Client: The target is an ABM domain-containing protein from Actinomycetota, with this sequence: MSVMVILRFRGGADFGGRLQPAVDVLAAKPGFEGADVVQNLDEPDLWALVMRWKDVGSYRRALGGYESKVVVVPLLSEAVDEASAYDFPERVGENIPRAGG

The starting minibinder is: QITVYIPNRPPYLKVEKKGDKLISKGLYYDDDDDDDDDKDFFAELELISKDKIKVDVYHRTPDGPKFLYSFEITKRDKEALDKIKALKNQ

Predicted starting complex, target first:
Amino acid sequence: MSVMVILRFRGGADFGGRLQPAVDVLAAKPGFEGADVVQNLDEPDLWALVMRWKDVGSYRRALGGYESKVVVVPLLSEAVDEASAYDFPERVGENIPRAGG
Amino acid sequence: QITVYIPNRPPYLKVEKKGDKLISKGLYYDDDDDDDDDKDFFAELELISKDKIKVDVYHRTPDGPKFLYSFEITKRDKEALDKIKALKNQ
């Protein structure tokens, strides 16, 4: 089951093109399932990179390689400062032990 | 030295005090990526307000360190913020 990683960016009309080298690097990594670069319909300076990964671990490992550290991470650091990893609610709740209450 | 994990962001940091500065001598990632050279990078940390720490990341090159990117640790990650502030006050 895949997870979704959603990063939002403020940028001008050519911003989406700036993300392509990072998407290209990430697309070669294990666990990558797809990416869309999209623009907000009401705020044209607001962009999103929407990705699907096998799991959050695959995404985190993909950011660890040398090429990712030089090409990908600097671009992603321009994102709006917010949590980016999402999953279906039923899977998120499984990580809290019932016995620890 | 303290280990600081930042939600939704690789890397994790190993922060230590060096004089009046806070540094991480490398950027540390998941050990499953054996090709990573965590020591090709380092970070400098600065408390820029009560609840914000700026992290500047540098790439070590043959010509010396080159700035690569920065990010902030804020109240969104209170545990990391509190650990780093406590270290600074030692």

Consultant: All structures and binding effects discussed here are computed, not measured.

Client: Is binding worse or better with Tyr29→Glu and Asp37→Tyr in the binder?

Consultant: Neither; predicted binding is about unchanged, so the starting design remains the incumbent, our best so far. Tyr29 rests against target Leu63, Gly64 and Lys69. In a shifted pose, Glu29 keeps only the glycine contact and adds a hydrogen bond to the target's Gly65 backbone, while Tyr37 reaches target Gly65 and Tyr66. Gains and losses may cancel.

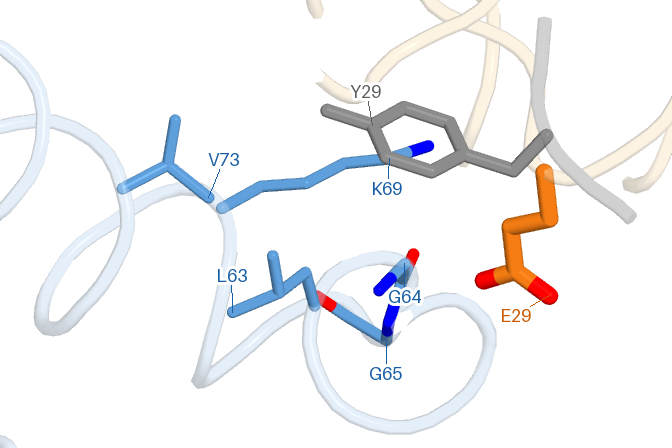
Tyr29→Glu, with the old side chain gray, the new one orange, and target residues including Leu63, Gly64, Gly65 and Lys69 blue. Here and below, any dashes link polar atoms that lie close in one sampled model; the discussion ignores those that don't recur across predictions.

Client: What happens when the binder carries Arg9→Gln and Ser70→Pro?

Consultant: Predicted binding stays level, and neither is kept. Loop residue Arg9 only grazes target Arg60 and Asp81, so little is lost when glutamine makes no lasting contact. Binder position 70 skims target Ser77 either way.

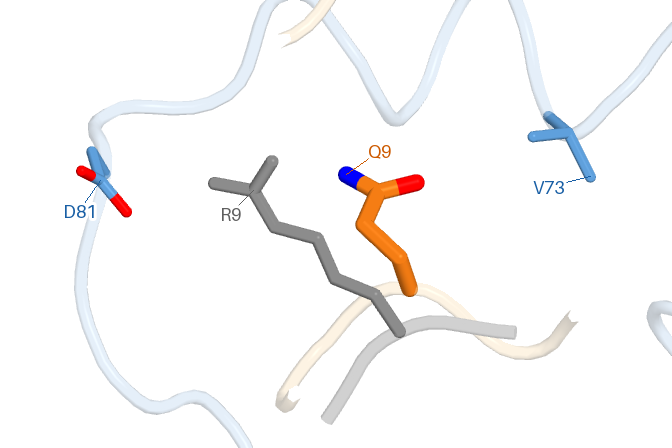
Arg9→Gln, with target Val73 and Asp81.

Client: Does Ser70→Pro alone make a stronger or weaker binder?

Consultant: Neither; it is predicted to bind equivalently, and the incumbent stays. Serine and proline both just brush target Ser77, suggesting this strand position contributes little.

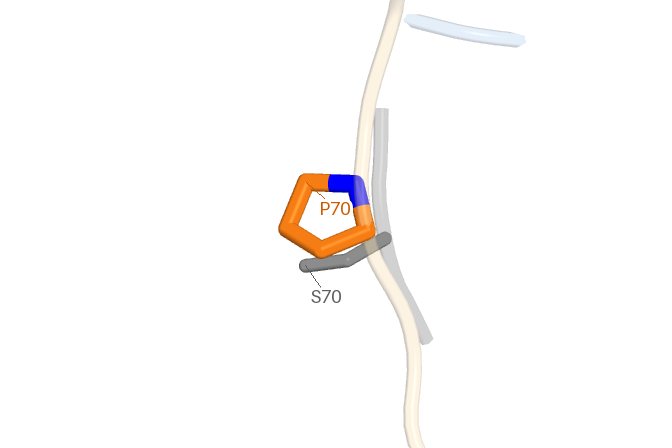
Ser70→Pro, with no target residue near enough to draw.

Client: Would Tyr29→Phe make the complex more or less stable?

Consultant: More stable, as modelled, and this mutant becomes the incumbent. The ring keeps target Leu63, Gly64 and Lys69 and adds Val73. The pose shifts, and binder Leu27 gains a backbone hydrogen bond to target Lys69. Shedding the hydroxyl probably lets the ring settle against a largely nonpolar patch.

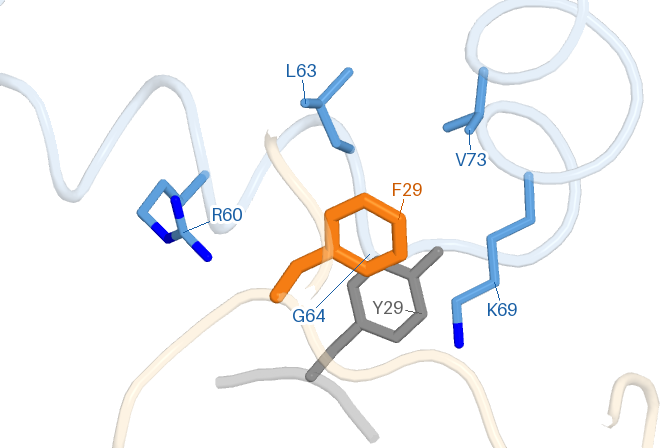
Tyr29→Phe, with target Leu63, Gly64, Lys69 and Val73.

Client: Is binding worse or better with Asp40→Asn and Phe41→Asp?

Consultant: Far worse, by prediction. In the incumbent, Asp40 lies against target Tyr66, and strand residue Phe41 covers target Tyr66, Lys69 and Val70. The mutant cannot be placed reliably. A charge replacing that ring is the likelier culprit, though both changed together.

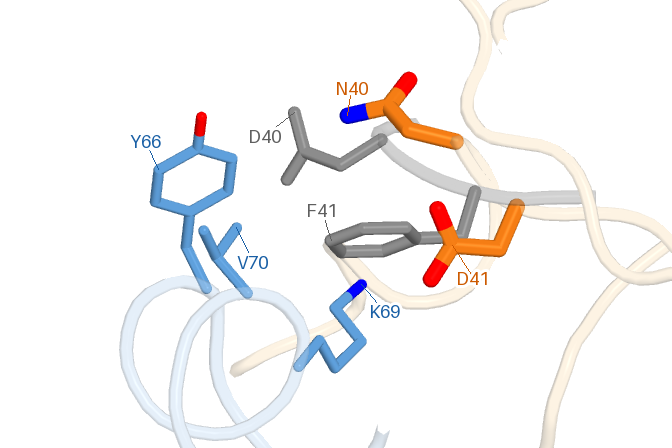
Phe41→Asp and Asp40→Asn, with target Tyr66, Lys69 and Val70.

Client: What happens with Phe41→Trp and Tyr69→Leu?

Consultant: Predicted binding deteriorates sharply, with no dependable pose. Tryptophan may be too bulky for Phe41's site, and leucine may not match Tyr69's reach across target Val73, Pro74 and Ser77.

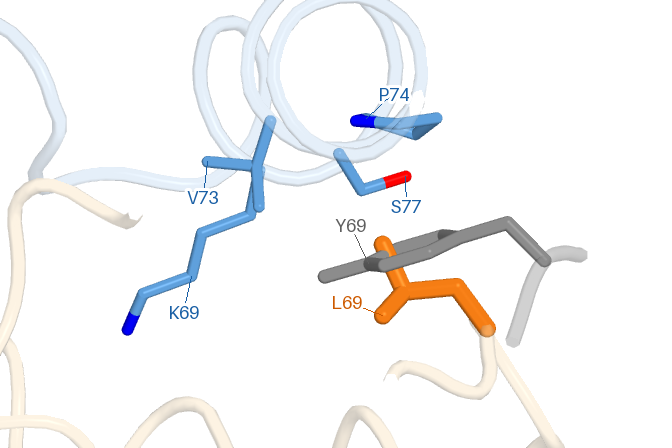
Tyr69→Leu, with target Val73, Pro74 and Ser77.

Client: Is the mutant with Phe29→Tyr and Phe41→Met stronger or weaker?

Consultant: Much weaker in the prediction, and its placement is uncertain. It restores the less favored hydroxyl at binder position 29 and removes the ring facing target Tyr66. Methionine is nonpolar too, but may lack the shape needed.

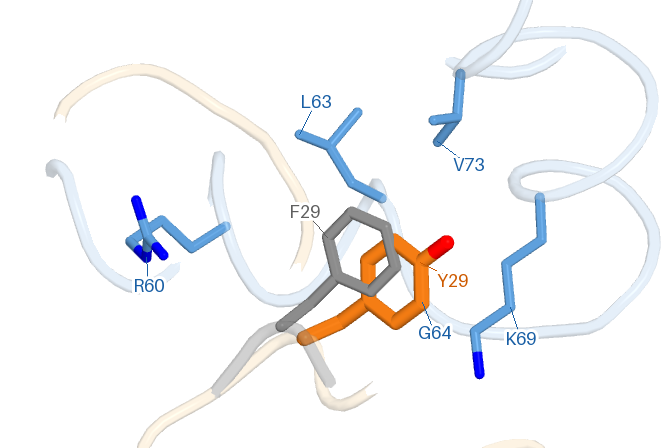
Phe29→Tyr, with target Leu63, Gly64, Lys69 and Val73.

Client: Would Phe41→Tyr with Arg76→Lys make the complex more or less stable?

Consultant: Far less stable, as computed, with no trustworthy pose. Tyrosine adds a polar group near target Val70. Lysine keeps Arg76's charge but may not reproduce both its salt bridge to target Asp81 and its hydrogen bond to that residue's backbone. Either could be responsible.

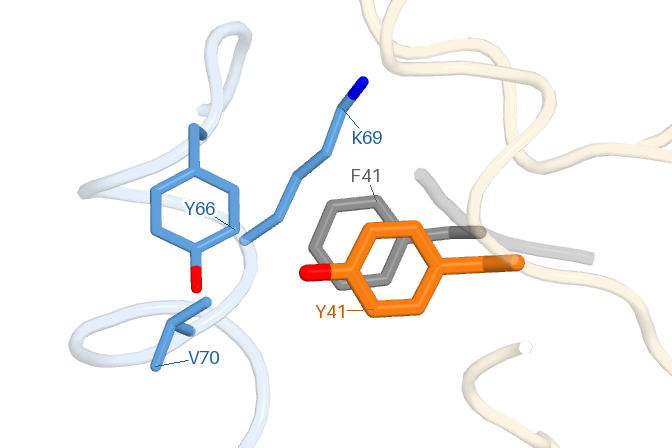
Phe41→Tyr, with target Tyr66, Lys69 and Val70.

Client: Is binding worse or better with Asp40→Phe and Phe41→Gln?

Consultant: Worse, as predicted by the model. Phe40 still meets target Tyr66, but Gln41 trades the ring's broad packing for a hydrogen bond to the target's Lys69 backbone, and binder Leu27 loses its bond to that lysine. A ring next door apparently cannot compensate.

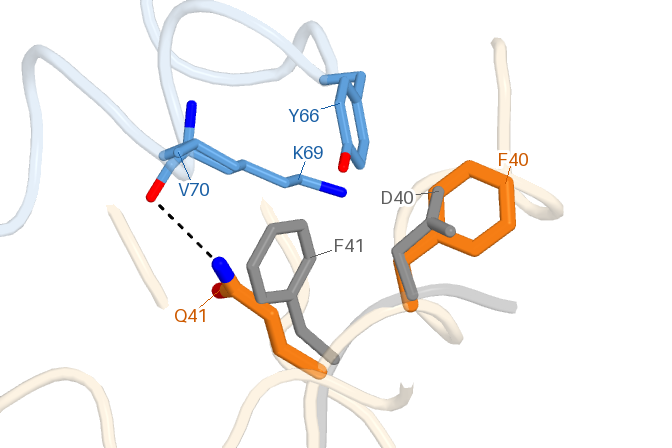
Phe41→Gln and Asp40→Phe, with target Tyr66, Lys69 and Val70.

Client: What happens with Asp30→Asn and Asp40→Glu?

Consultant: Binding is expected to deteriorate. Loop residue Asp30 sits against target Arg61, which Asn30 hardly reaches, while Glu40 retains target Tyr66. Losing the charge beside arginine or lengthening the acid at binder position 40 could each matter.

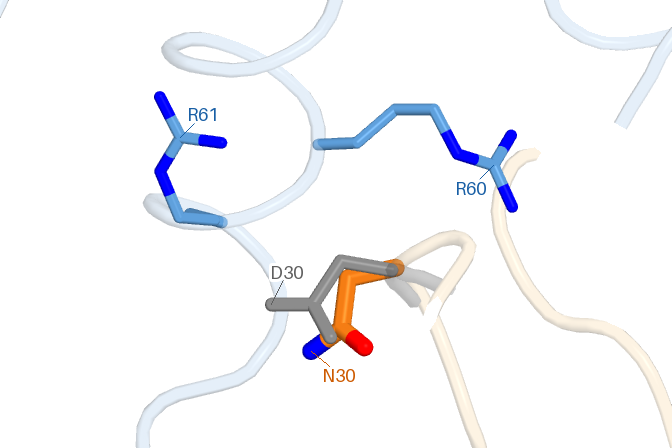
Asp30→Asn, with target Arg60 and Arg61.

Client: Do Asp40→Asn and Leu68→Arg give a stronger or weaker binder?

Consultant: A weaker one, by prediction, without a reliable pose. Asp40 contacts target Tyr66, and strand residue Leu68 contacts target Pro74, a nonpolar surface that may suit arginine poorly. The two effects cannot be separated.

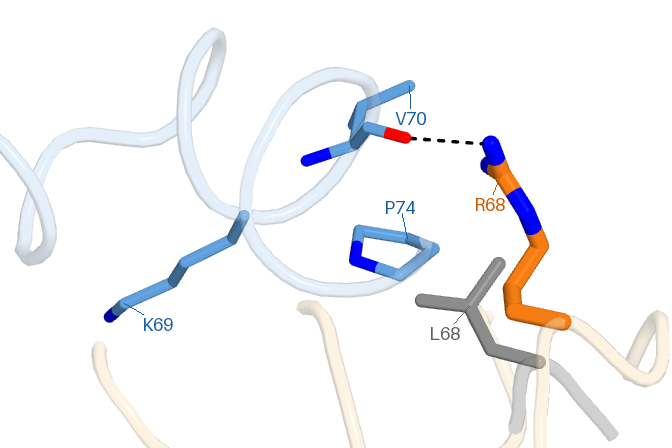
Leu68→Arg, with target Lys69, Val70 and Pro74.

Client: Would Leu68→Ala alone leave the complex more or less stable?

Consultant: Less stable, as modelled. The pose is uncertain, but alanine is probably too short to replace leucine against target Pro74.

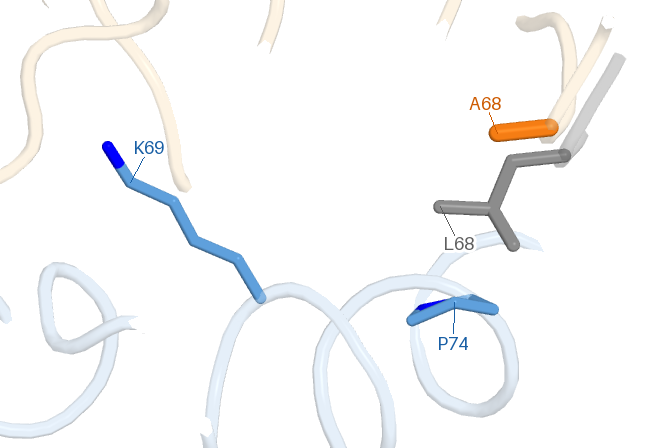
Leu68→Ala, with target Lys69 and Pro74.

Client: Is binding worse or better with Asp30→Trp?

Consultant: Predicted binding is worse. The pose shifts, the contact with target Arg61 disappears, and Trp30 merely skims target Arg60. A small polar residue seems better suited beside these arginines.

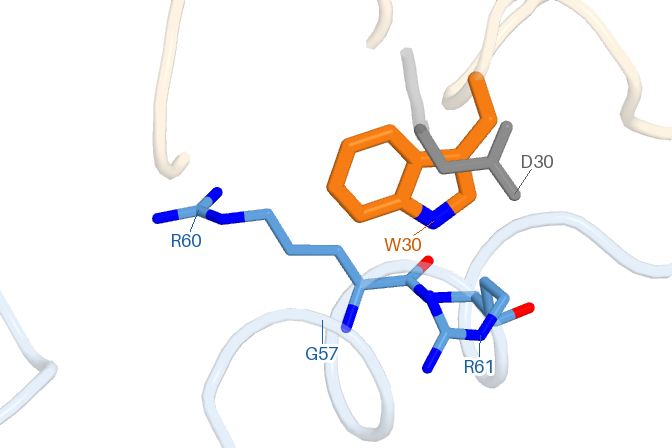
Asp30→Trp, with target Gly57, Arg60 and Arg61.

Client: What happens with Pro10→Phe and Asp40→Leu?

Consultant: Predicted binding improves, and both enter the incumbent. Strand residue Pro10 has no lasting contact beforehand, whereas Phe10 meets target Ser77 and makes a backbone hydrogen bond to target Arg60. Helix residue Leu40 stays against target Tyr66, plausibly a better partner for leucine than for an acid. Binder Asn8 also bonds to target Arg60, binder Arg9 exchanges target Asp81 for Leu7 and Leu76, and binder Leu68 eases off target Pro74. Neither substitution earns sole credit.

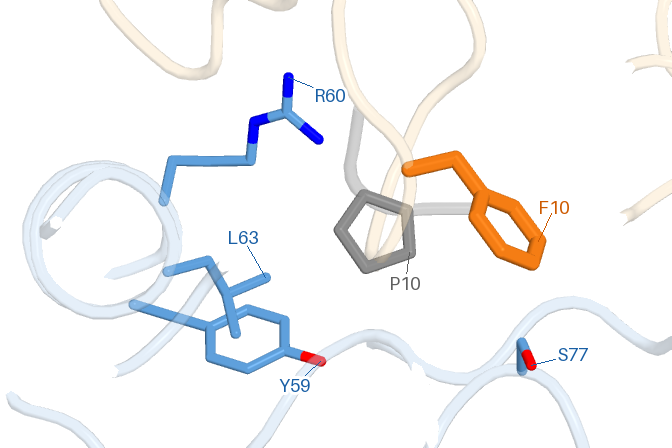
Pro10→Phe, with target Tyr59, Arg60, Leu63 and Ser77.

Client: Is the Leu68→Phe mutant stronger or weaker than that incumbent?

Consultant: Much weaker, as computed. Phe68 presses against target Val70 and Pro74, where leucine makes little contact. However, binder Phe41 loses target Val70, and binder Arg9 loses target Leu76. The larger ring may displace more valuable interactions.

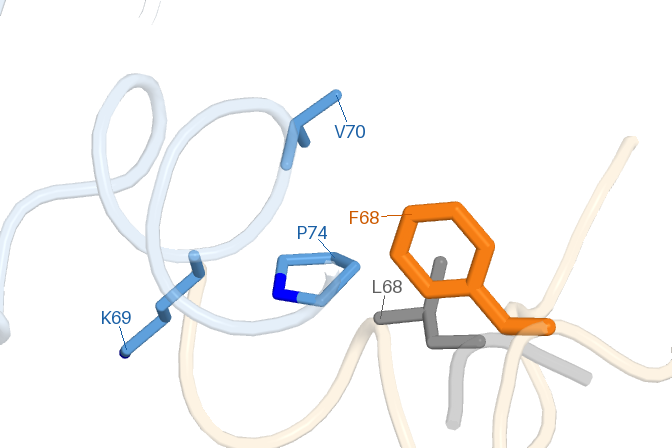
Leu68→Phe, with target Lys69, Val70 and Pro74.

Client: Would Arg9→Asp with Phe41→Tyr make the complex more or less stable?

Consultant: Far less stable in the prediction, with no credible pose. A short acid is unlikely to replace Arg9 against target Leu7 and Leu76, and Tyr41 again brings a hydroxyl to a packed site. Both may contribute.

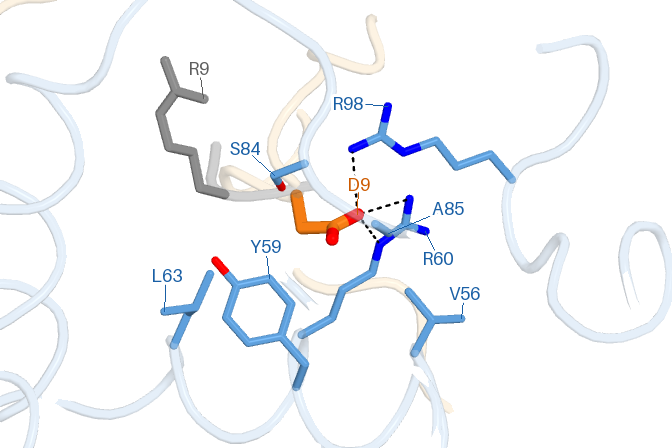
Arg9→Asp, with target residues including Tyr59, Arg60 and Leu63.

Client: Is binding worse or better with Asp30→Asn and Glu79→Ala?

Consultant: Neither; predicted binding is about unchanged, and the incumbent stands. Here Asn30 keeps target Arg61, suggesting the charge is dispensable in this setting. Binder position 79, in a helix, has no persistent contact either way.

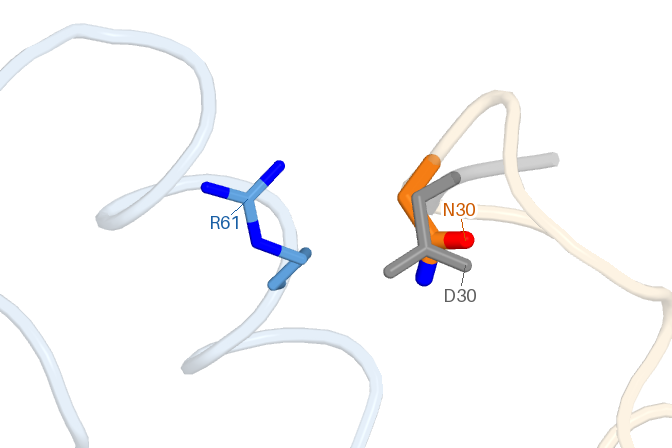
Asp30→Asn, with target Arg61.

Client: What happens with Asp37→Glu and Phe41→Pro?

Consultant: Binding is expected to deteriorate greatly, and no clear pose emerges. Asp37 only brushes target Lys69, so suspicion falls on proline, which removes Phe41's ring and could distort its strand.

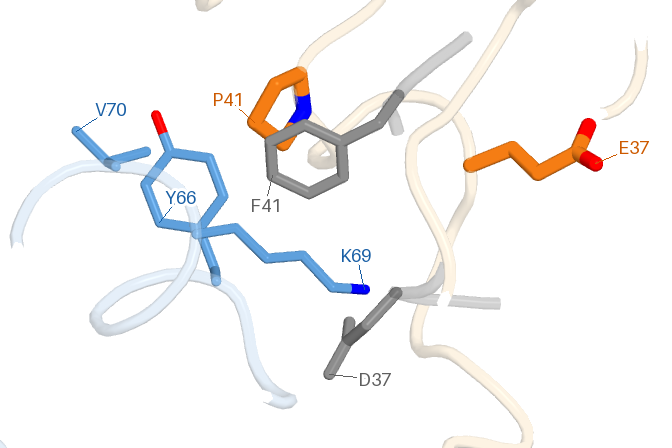
Phe41→Pro and Asp37→Glu, with target Tyr66, Lys69 and Val70.

Client: Do Ile2→Lys and Pro11→Met give a stronger or weaker binder?

Consultant: A stronger one, by prediction, and both are kept. Pro11 just grazes target Arg60, and neither new side chain holds a contact, so direct contacts don't explain the gain. The pose shifts: binder Tyr5 hydrogen-bonds to target Arg60, binder Asn8 moves from that arginine to target Asp81 and Glu82, and binder Arg9 leaves target Leu7 and Leu76.

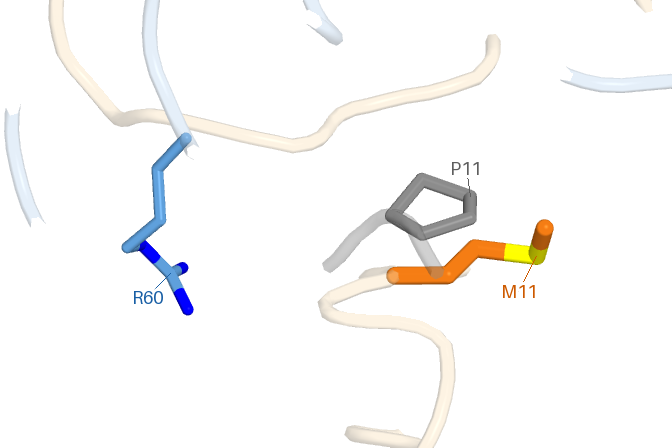
Pro11→Met, with target Arg60.

Client: Which design is best overall?

Consultant: The one carrying Ile2→Lys, Pro10→Phe, Pro11→Met, Tyr29→Phe and Asp40→Leu, predicted to bind far better than the start, with a confidently modelled interface: QKTVYIPNRFMYLKVEKKGDKLISKGLYFDDDDDDDDDKLFFAELELISKDKIKVDVYHRTPDGPKFLYSFEITKRDKEALDKIKALKNQ

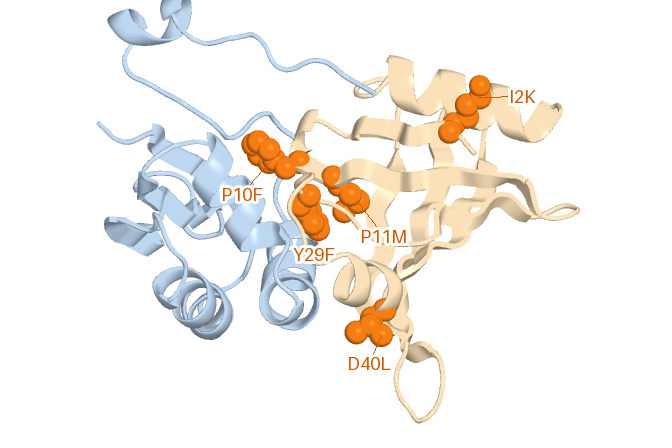
The final complex, with the target pale blue, the binder pale orange and the side chains that differ from the start as orange spheres.

Client: So what does this target want from a binder?

Consultant: The predictions favor aromatic and nonpolar side chains along its helical surface. Binder Phe41 covers target Tyr66, Lys69 and Val70; binder Phe29 covers target Leu63, Gly64, Lys69 and Val73. Flanking them, binder Phe10 ends up on target Tyr59, Arg60 and Leu63, binder Leu40 on target Tyr66, and binder Tyr69 on target Val73, Pro74 and Ser77.

Polar contacts complete the site: binder Tyr5 and Tyr12 with target Arg60, binder His59 with target Tyr66, and binder Asn8 and Arg76 with target Asp81.

In the binder, the predictions also favor phenylalanine over tyrosine at 29, a small polar residue over tryptophan at 30, and leucine over smaller or bulkier residues at 68. Above all, they argue against replacing Phe41: every mutant lacking it fares worse, although each also carries a second substitution.